# Reading a minibinder's interface with muscle fatty acid-binding protein

A phenylalanine stands on a loop of the target, and the binder's first helix gathers around its ring. The target is muscle fatty acid-binding protein from Elateroidea, and the binder is a three-helix design of 75 residues.

Target sequence: MALDAFLGKKYKLESSENFDEYLKAIGVNIMLRKVANTASPVVELTKSGDQYTISSVTTFRTIVVSFKDGVEFETDTVDGRKVKSTITVDGTTLHEVQKDASGKEHTIDRLFSENEIKMVLKYDDIVCIRIYKSQ

Starting binder: GEEEERERNLFRAVKSTVRELEEERRNGEIDFDEEDEEDLDEYARILRADLGDPENQERFLRLMSRLMNVLSLIQ

In silico complex, binder last:
Amino acid sequence: MALDAFLGKKYKLESSENFDEYLKAIGVNIMLRKVANTASPVVELTKSGDQYTISSVTTFRTIVVSFKDGVEFETDTVDGRKVKSTITVDGTTLHEVQKDASGKEHTIDRLFSENEIKMVLKYDDIVCIRIYKSQ
Amino acid sequence: GEEEERERNLFRAVKSTVRELEEERRNGEIDFDEEDEEDLDEYARILRADLGDPENQERFLRLMSRLMNVLSLIQ
């Protein structure tokens, strides 16, 4: 319920730290990393019933992910394979765990506040931090 | 519509990025590792190919699909 305070708010990417290193570690080639680094997404969280939707709008595409708190769903990896993802709501934080076919995990935490979303991506020993500011 | 315009924006960004990377490699401005060099060559070849040929069009669509997957990791 605390997270509901931020539904419908739009947050625009302001900064990234270690994003190139993160993308390289998960297997993204240099061309795709450069294009991805030029994206400046605007993110919005909405809810309908018990279903959350994260929308990310860029000049290239609108990307939408829908989930229920704690319910596993399928999503795509960089190379187009399906992986299992679970997003849980903990106060004002969305905690995401993705497992690939080998069982290797990476995590994505989204910490919501009135002024910002702090996104923390972890894979192996790499920690990537992306800050979105409210519009 | 809007999706077609965004796809055109994406295509332009990819082409521009490959051209910039090729120039930086020629000028020695970036320290490329072997994996990055091989990837750059492959994508440059795909983007220069005649997209009227169905095989080249398929390779191009696979490239765009991989980019979309990368973009979904950043939300």

That phenylalanine is the target's F60. The binder also meets a helical stretch of the target around I30, M31 and V35, while its third helix reaches toward target F19. Every structure and effect on binding here is computed, a plausible guess rather than a measurement. Each variant is made from the incumbent, the best design so far, and compared with it.

## N69H

Problem: Would N69H be a step backward for this binder?

Solution: No, the prediction is more like standing still. On helix 3, N69 hydrogen-bonds to the backbone of target T77 and touches T77 and V78. Histidine trades these for contact with target D76, suggesting that the hydrogen bond is replaceable. The incumbent keeps N69.

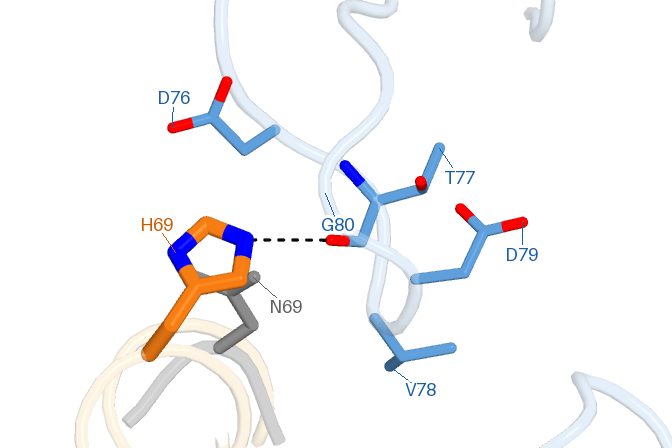
N69H near target D76, T77 and V78, with the old side chain gray, the new one orange and target residues blue. Here and below, any dashes link polar atoms that lie close in one sampled model; only those that persist from model to model count as bonds in the text.

## L10E and I74K

Problem: Say what L10E with I74K does to the interaction with the target.

Solution: The pair greatly loosens the predicted interaction. Binder L10 lies against target F60, and binder I74 against target F19, but the variant has no reliable pose. Charges probably suit these aromatic neighbours poorly, though the blame cannot be divided.

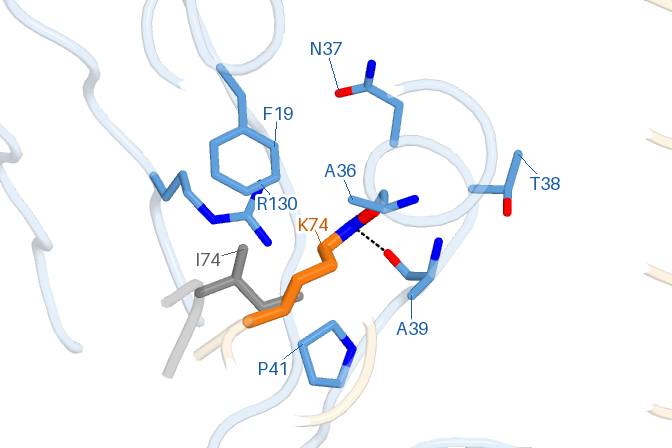
I74K with target F19, A36, A39 and R130.

## D33W

Problem: True or false: compared with the incumbent, D33W changes binding very little.

Solution: False; predicted binding deteriorates. D33 sits in a binder loop without lasting target contact, and the tryptophan variant cannot be placed with confidence. The contacts do not explain this loss.

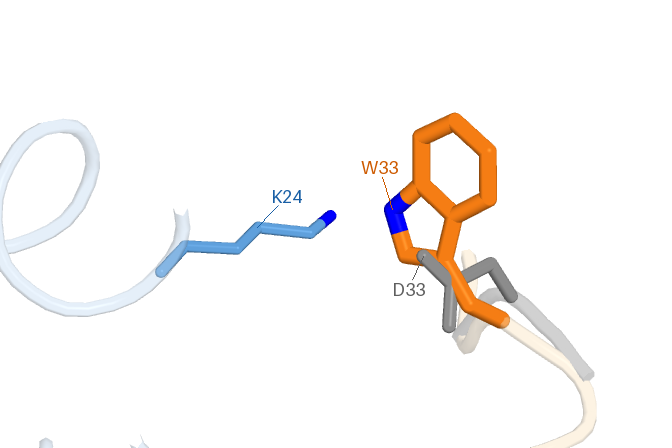
D33W with target K24.

## E3L and L63Y

Problem: Tell me what E3L with L63Y does to affinity for the target.

Solution: The pair lowers predicted affinity. E3 on helix 1 has no steady partner, while L63 on helix 3 touches target M31. A bulky tyrosine might crowd that methionine, but the variant's pose is uncertain and E3L may contribute.

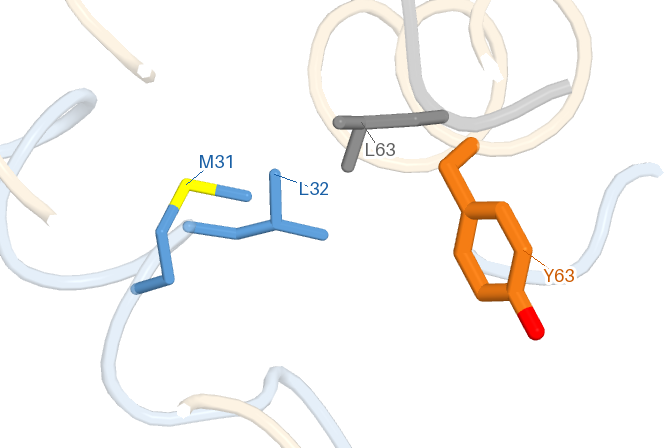
L63Y near target M31 and L32, with the variant laid onto the earlier design's pose.

## L10I

Problem: Does L10I reduce binding to the target?

Solution: No, modelled binding holds. Isoleucine meets target F60 just as leucine does, so the ring seems to accept either shape of hydrocarbon. With no clear gain, L10 stays.

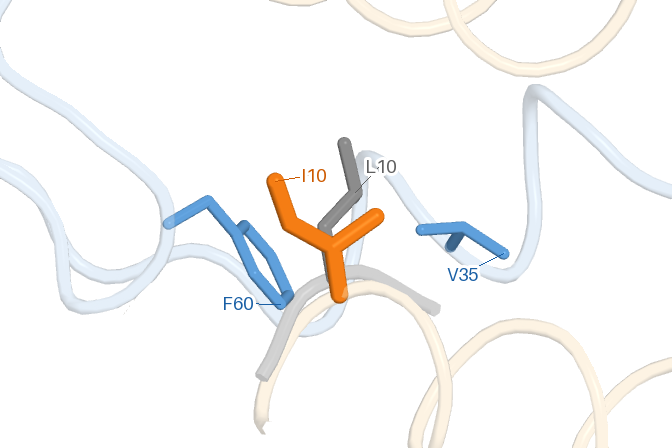
L10I beside target V35 and F60.

## V14T

Problem: Would V14T set this binder back?

Solution: No, it is expected to leave binding about where it is. This helix 1 position shifts its contact from target V35 to M31, which binder L67 now touches too. Threonine has nearly valine's shape, which may explain the tolerance. The incumbent is unchanged.

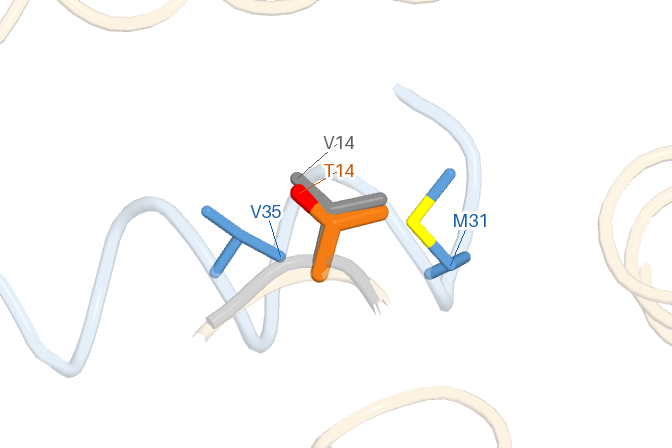
V14T beside target M31 and V35.

## R6F and D39L

Problem: Say what R6F with D39L does to the interaction.

Solution: Nothing notable; the computed interaction holds. Binder position 6 keeps target F60 and adds R61, while position 39 keeps target N29 and adds M31. Binder Y43 loses its hydrogen bond to target N29. The extra hydrophobic contact brings no net benefit, and neither replacement is kept.

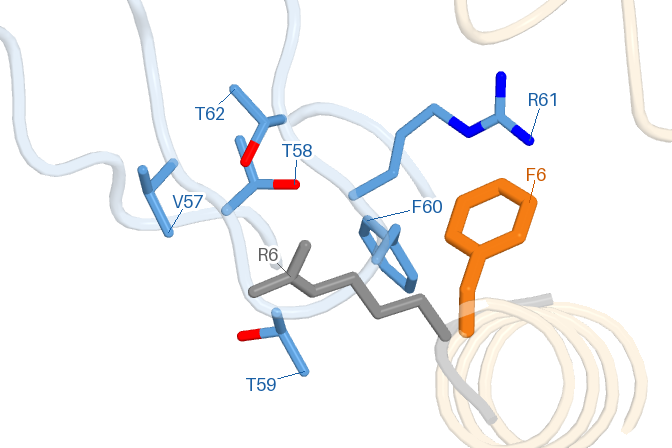
R6F near target T59, F60 and R61.

## D39A

Problem: True or false: D39A makes very little difference to binding.

Solution: False; predicted binding improves, and this variant becomes the incumbent. Alanine on helix 2 still touches target N29, although binder Y43 loses its hydrogen bond to that residue and binder N69 loses contact with target V78.

These contacts do not explain the gain. Removing a carboxylate may lower the cost of shedding water. Leucine removes it too, but its bulk or the accompanying R6F could mask the benefit.

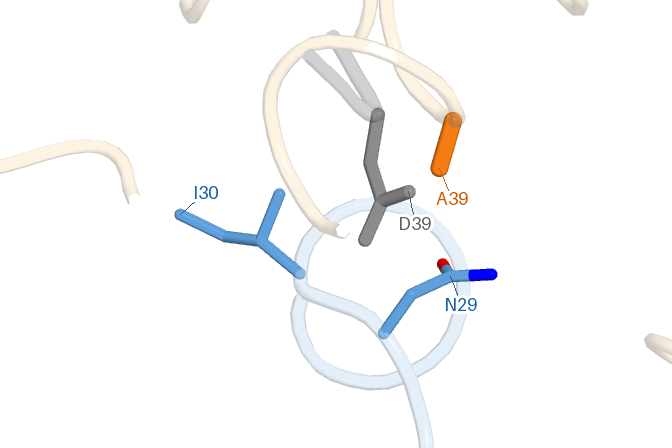
D39A beside target N29 and I30.

## L10H

Problem: Tell me what L10H does to affinity.

Solution: It lowers predicted affinity sharply. Leucine rests on target F60, whereas histidine leaves the binder without a dependable placement. Since isoleucine is tolerated, the likely requirement is a nonpolar side chain, which histidine's polar ring does not supply.

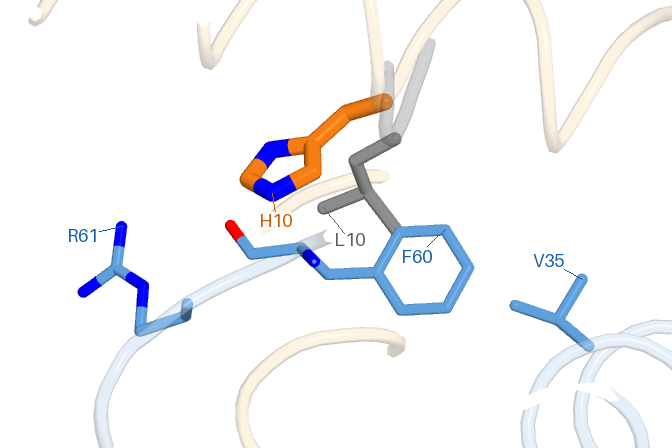
L10H with target V35, F60 and R61.

## L21Y

Problem: Does L21Y reduce binding to the target?

Solution: Yes, it greatly reduces modelled binding. L21 on helix 1 nestles among target I30, M31 and K34. Tyrosine may be too large or too polar for that niche, although no trustworthy pose emerges to confirm it.

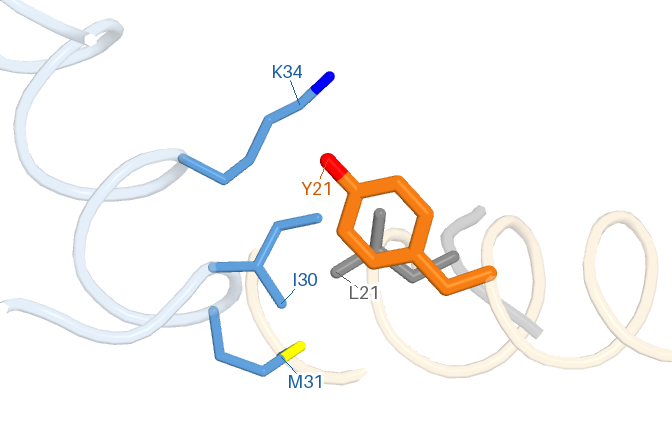
L21Y with target I30, M31 and K34.

## N69M

Problem: Would N69M be a step backward?

Solution: Yes, predicted binding worsens. The incumbent's N69 touches target T77, and methionine adds target D76 and G80. Elsewhere, binder L71 gains target F60 and binder T17 loses target M31. Given that histidine is tolerated, position 69 may prefer a polar side chain to a wider hydrophobic contact.

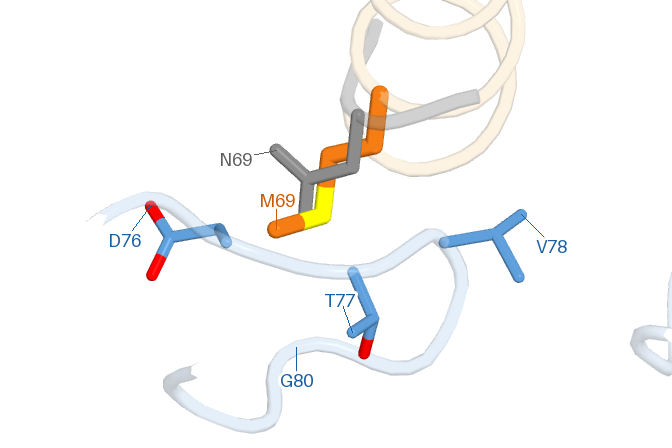
N69M near target D76, T77 and G80.

## D36E

Problem: Say what D36E does to the interaction with the target.

Solution: It loosens the computed interaction severely. D36 on helix 2 touches target I30 and hydrogen-bonds to its backbone. Glutamate keeps the contact but loses the bond, probably because its extra carbon carries the carboxylate out of position. New contacts from binder V14 to target M31 and binder L71 to target F60 do not compensate.

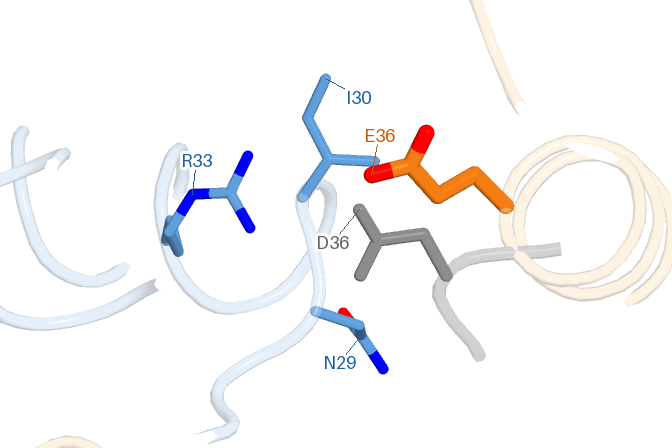
D36E beside target N29, I30 and R33.

## E7F and L10K

Problem: True or false: E7F with L10K changes binding very little.

Solution: False; predicted binding deteriorates badly. Binder E7 only grazes target F60 while L10 sits against it, and the variant finds no convincing pose. Lysine fits the pattern of polar residues faring poorly at position 10, though E7F may share the blame.

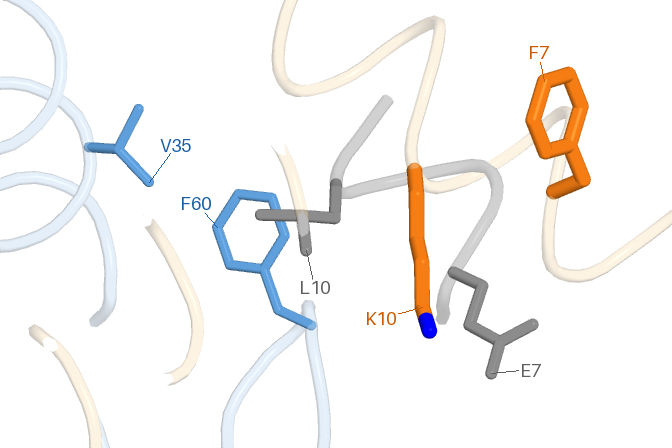
L10K and E7F with target V35 and F60.

## R66E and L71M

Problem: Tell me what R66E with L71M does to affinity.

Solution: The pair lowers expected affinity. On helix 3, R66 skims target L32, and glutamate skims both L32 and V78. Methionine retains L71's contact with target A36 and adds F60. The contacts offer no clear cause; either the reversed charge or the more flexible side chain could matter.

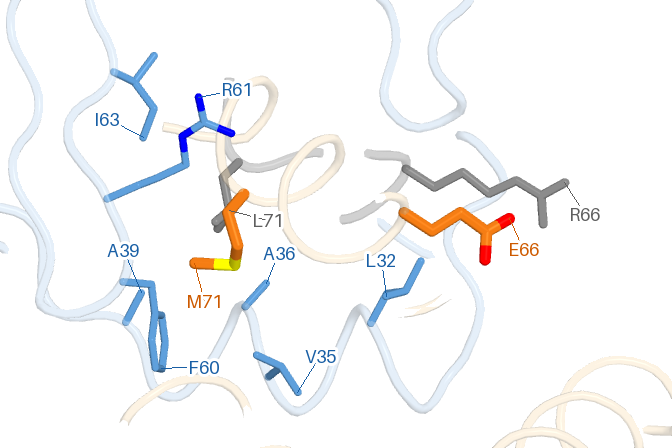
L71M and R66E near target L32, A36 and F60.

## R6Q and Y43F

Problem: Do R6Q and Y43F reduce binding to the target?

Solution: No, they increase predicted binding, and both enter the incumbent. Like arginine, Q6 touches target F60 and R61 and hydrogen-bonds to T62, but it also meets T59 and bonds to the backbone of T58. F43 retains tyrosine's contacts with target M31 and L32, and binder N69 regains target V78.

Glutamine removes a positive charge beside target R61, while phenylalanine removes a hydroxyl near nonpolar residues. Either could help, and neither is tested alone.

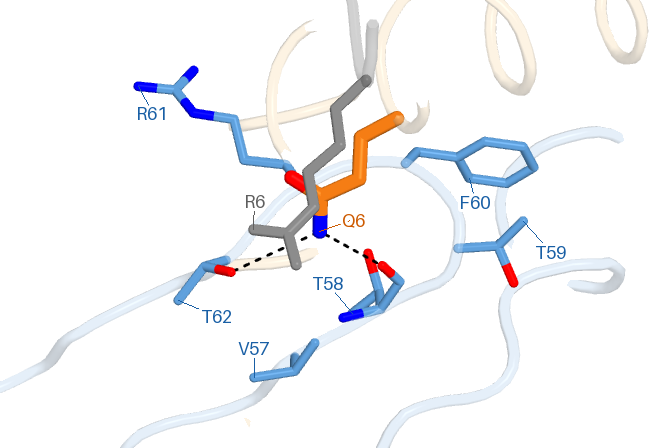
R6Q alongside target T58, T59, F60, R61 and T62.

## E35Y and S72R

Problem: Would E35Y with S72R be a step backward for this binder?

Solution: No, it is a predicted step forward, and both are carried on. On helix 2, E35 only brushes target G27 and N29, whereas tyrosine hydrogen-bonds to the G27 backbone and lies against N29. On helix 3, arginine firms up serine's faint contact with target I63.

Binder D36 gains a salt bridge with target R33, and binder L73 gains contact with target D76 and a backbone hydrogen bond to Q98. Binder L21 loses target M31, and the I30 residues of the two chains part. The longer side chains may reseat the binder, but neither can claim sole credit.

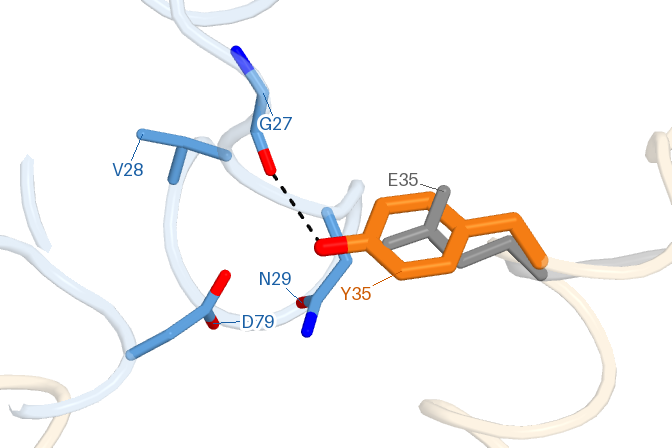
E35Y near target G27, V28 and N29.

## L67N and I74A

Problem: Say what L67N with I74A does to the interaction.

Solution: The pair loosens the modelled interaction. Binder position 67 exchanges target V35 and A36 for L32, while position 74 keeps target F19 but swaps L121 for Y22. Binder R72 gains target V65, yet binder F43 loses target L32 and binder N69 loses both its contact and its hydrogen bond with target T77. Helix 3 plausibly misses the hydrophobic bulk at one or both positions.

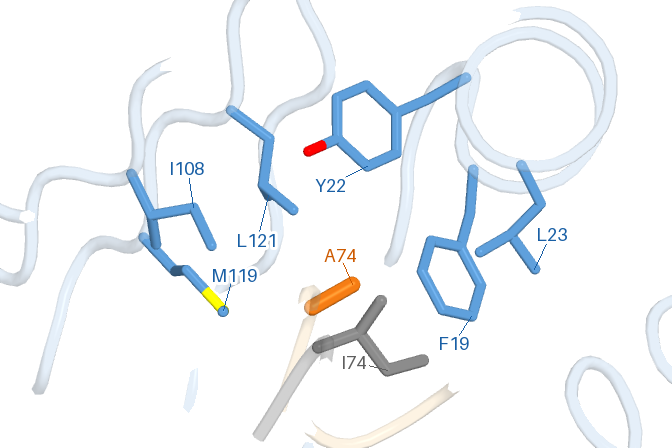
I74A among target F19, Y22 and L121.

## F43Y and M68D

Problem: True or false: compared with the incumbent, F43Y with M68D changes binding very little.

Solution: True, as predicted here. Either ring at binder position 43 touches target M31 and L32. Aspartate turns M68's contact with target R61 into a salt bridge and also meets I63. Binder L67 and L71 gain target R61, and the two I30 residues meet again, but binder N9, A13 and L73 lose target T59, F60 and D76, respectively. Gains and losses may cancel, and the incumbent stands.

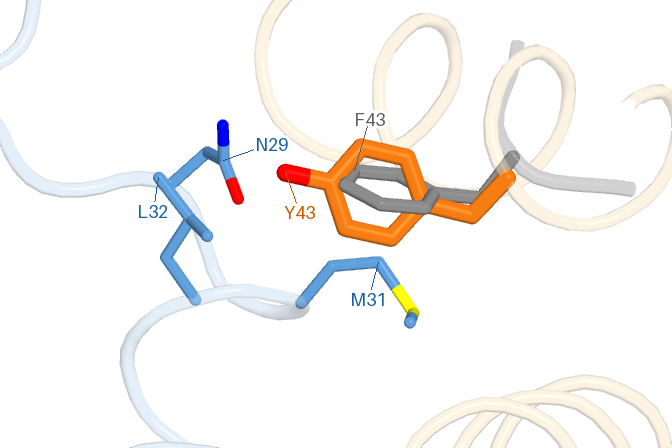
F43Y beside target N29, M31 and L32.

## A13L and L21D

Problem: Tell me what A13L with L21D does to affinity for the target.

Solution: The pair lowers predicted affinity steeply. On helix 1, A13 meets target F60 and L21 meets target I30 and K34, but the variant's placement is unresolved. Leucine may crowd the ring, and aspartate may forfeit a hydrophobic contact; their effects cannot be separated.

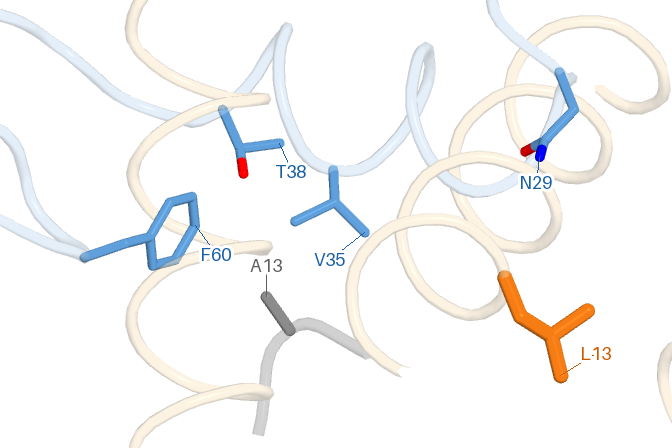
A13L near target V35, T38 and F60, with the variant laid onto the earlier design's pose.

## What this target wants from a binder

The best design carries R6Q, E35Y, D39A, Y43F and S72R. It is predicted to bind far better than the starting design, with a confidently modelled interface.

Final binder: GEEEEQERNLFRAVKSTVRELEEERRNGEIDFDEYDEEALDEFARILRADLGDPENQERFLRLMSRLMNVLRLIQ

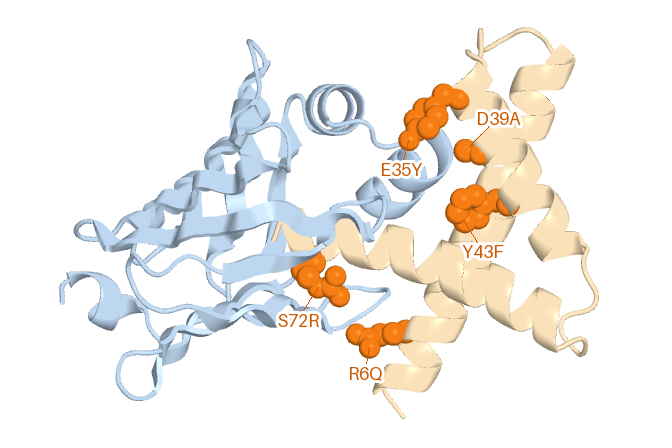
The whole final complex, with the target pale blue, the binder pale orange and side chains that differ from the start as orange spheres.

The predictions favor nonpolar side chains against the target's hydrophobic patches. On helix 1, that means leucine or isoleucine at position 10 against target F60, and leucine at 21 beside target I30 and K34. An aromatic ring at binder position 43 covers target M31 and L32. Binder L67 against target V35 and A36, and binder I74 against target F19 and L121, also look worth keeping, though that evidence comes from paired replacements.

Around these, the predictions favor aspartate at binder position 36, reaching the backbone of target I30 and the charge of R33, along with a small alanine at 39 and a polar residue at 69. Binder Q6 and Y35 add hydrogen bonds to the target's backbone and R72 rests on target I63, each as half of a favorable pair.

They argue against polar or charged residues at binder position 10, tyrosine and probably aspartate at 21, tryptophan at 33, glutamate at 36 and methionine at 69. Extra contact alone is a poor guide to predicted binding here, where a side chain's length and polarity appear to matter more.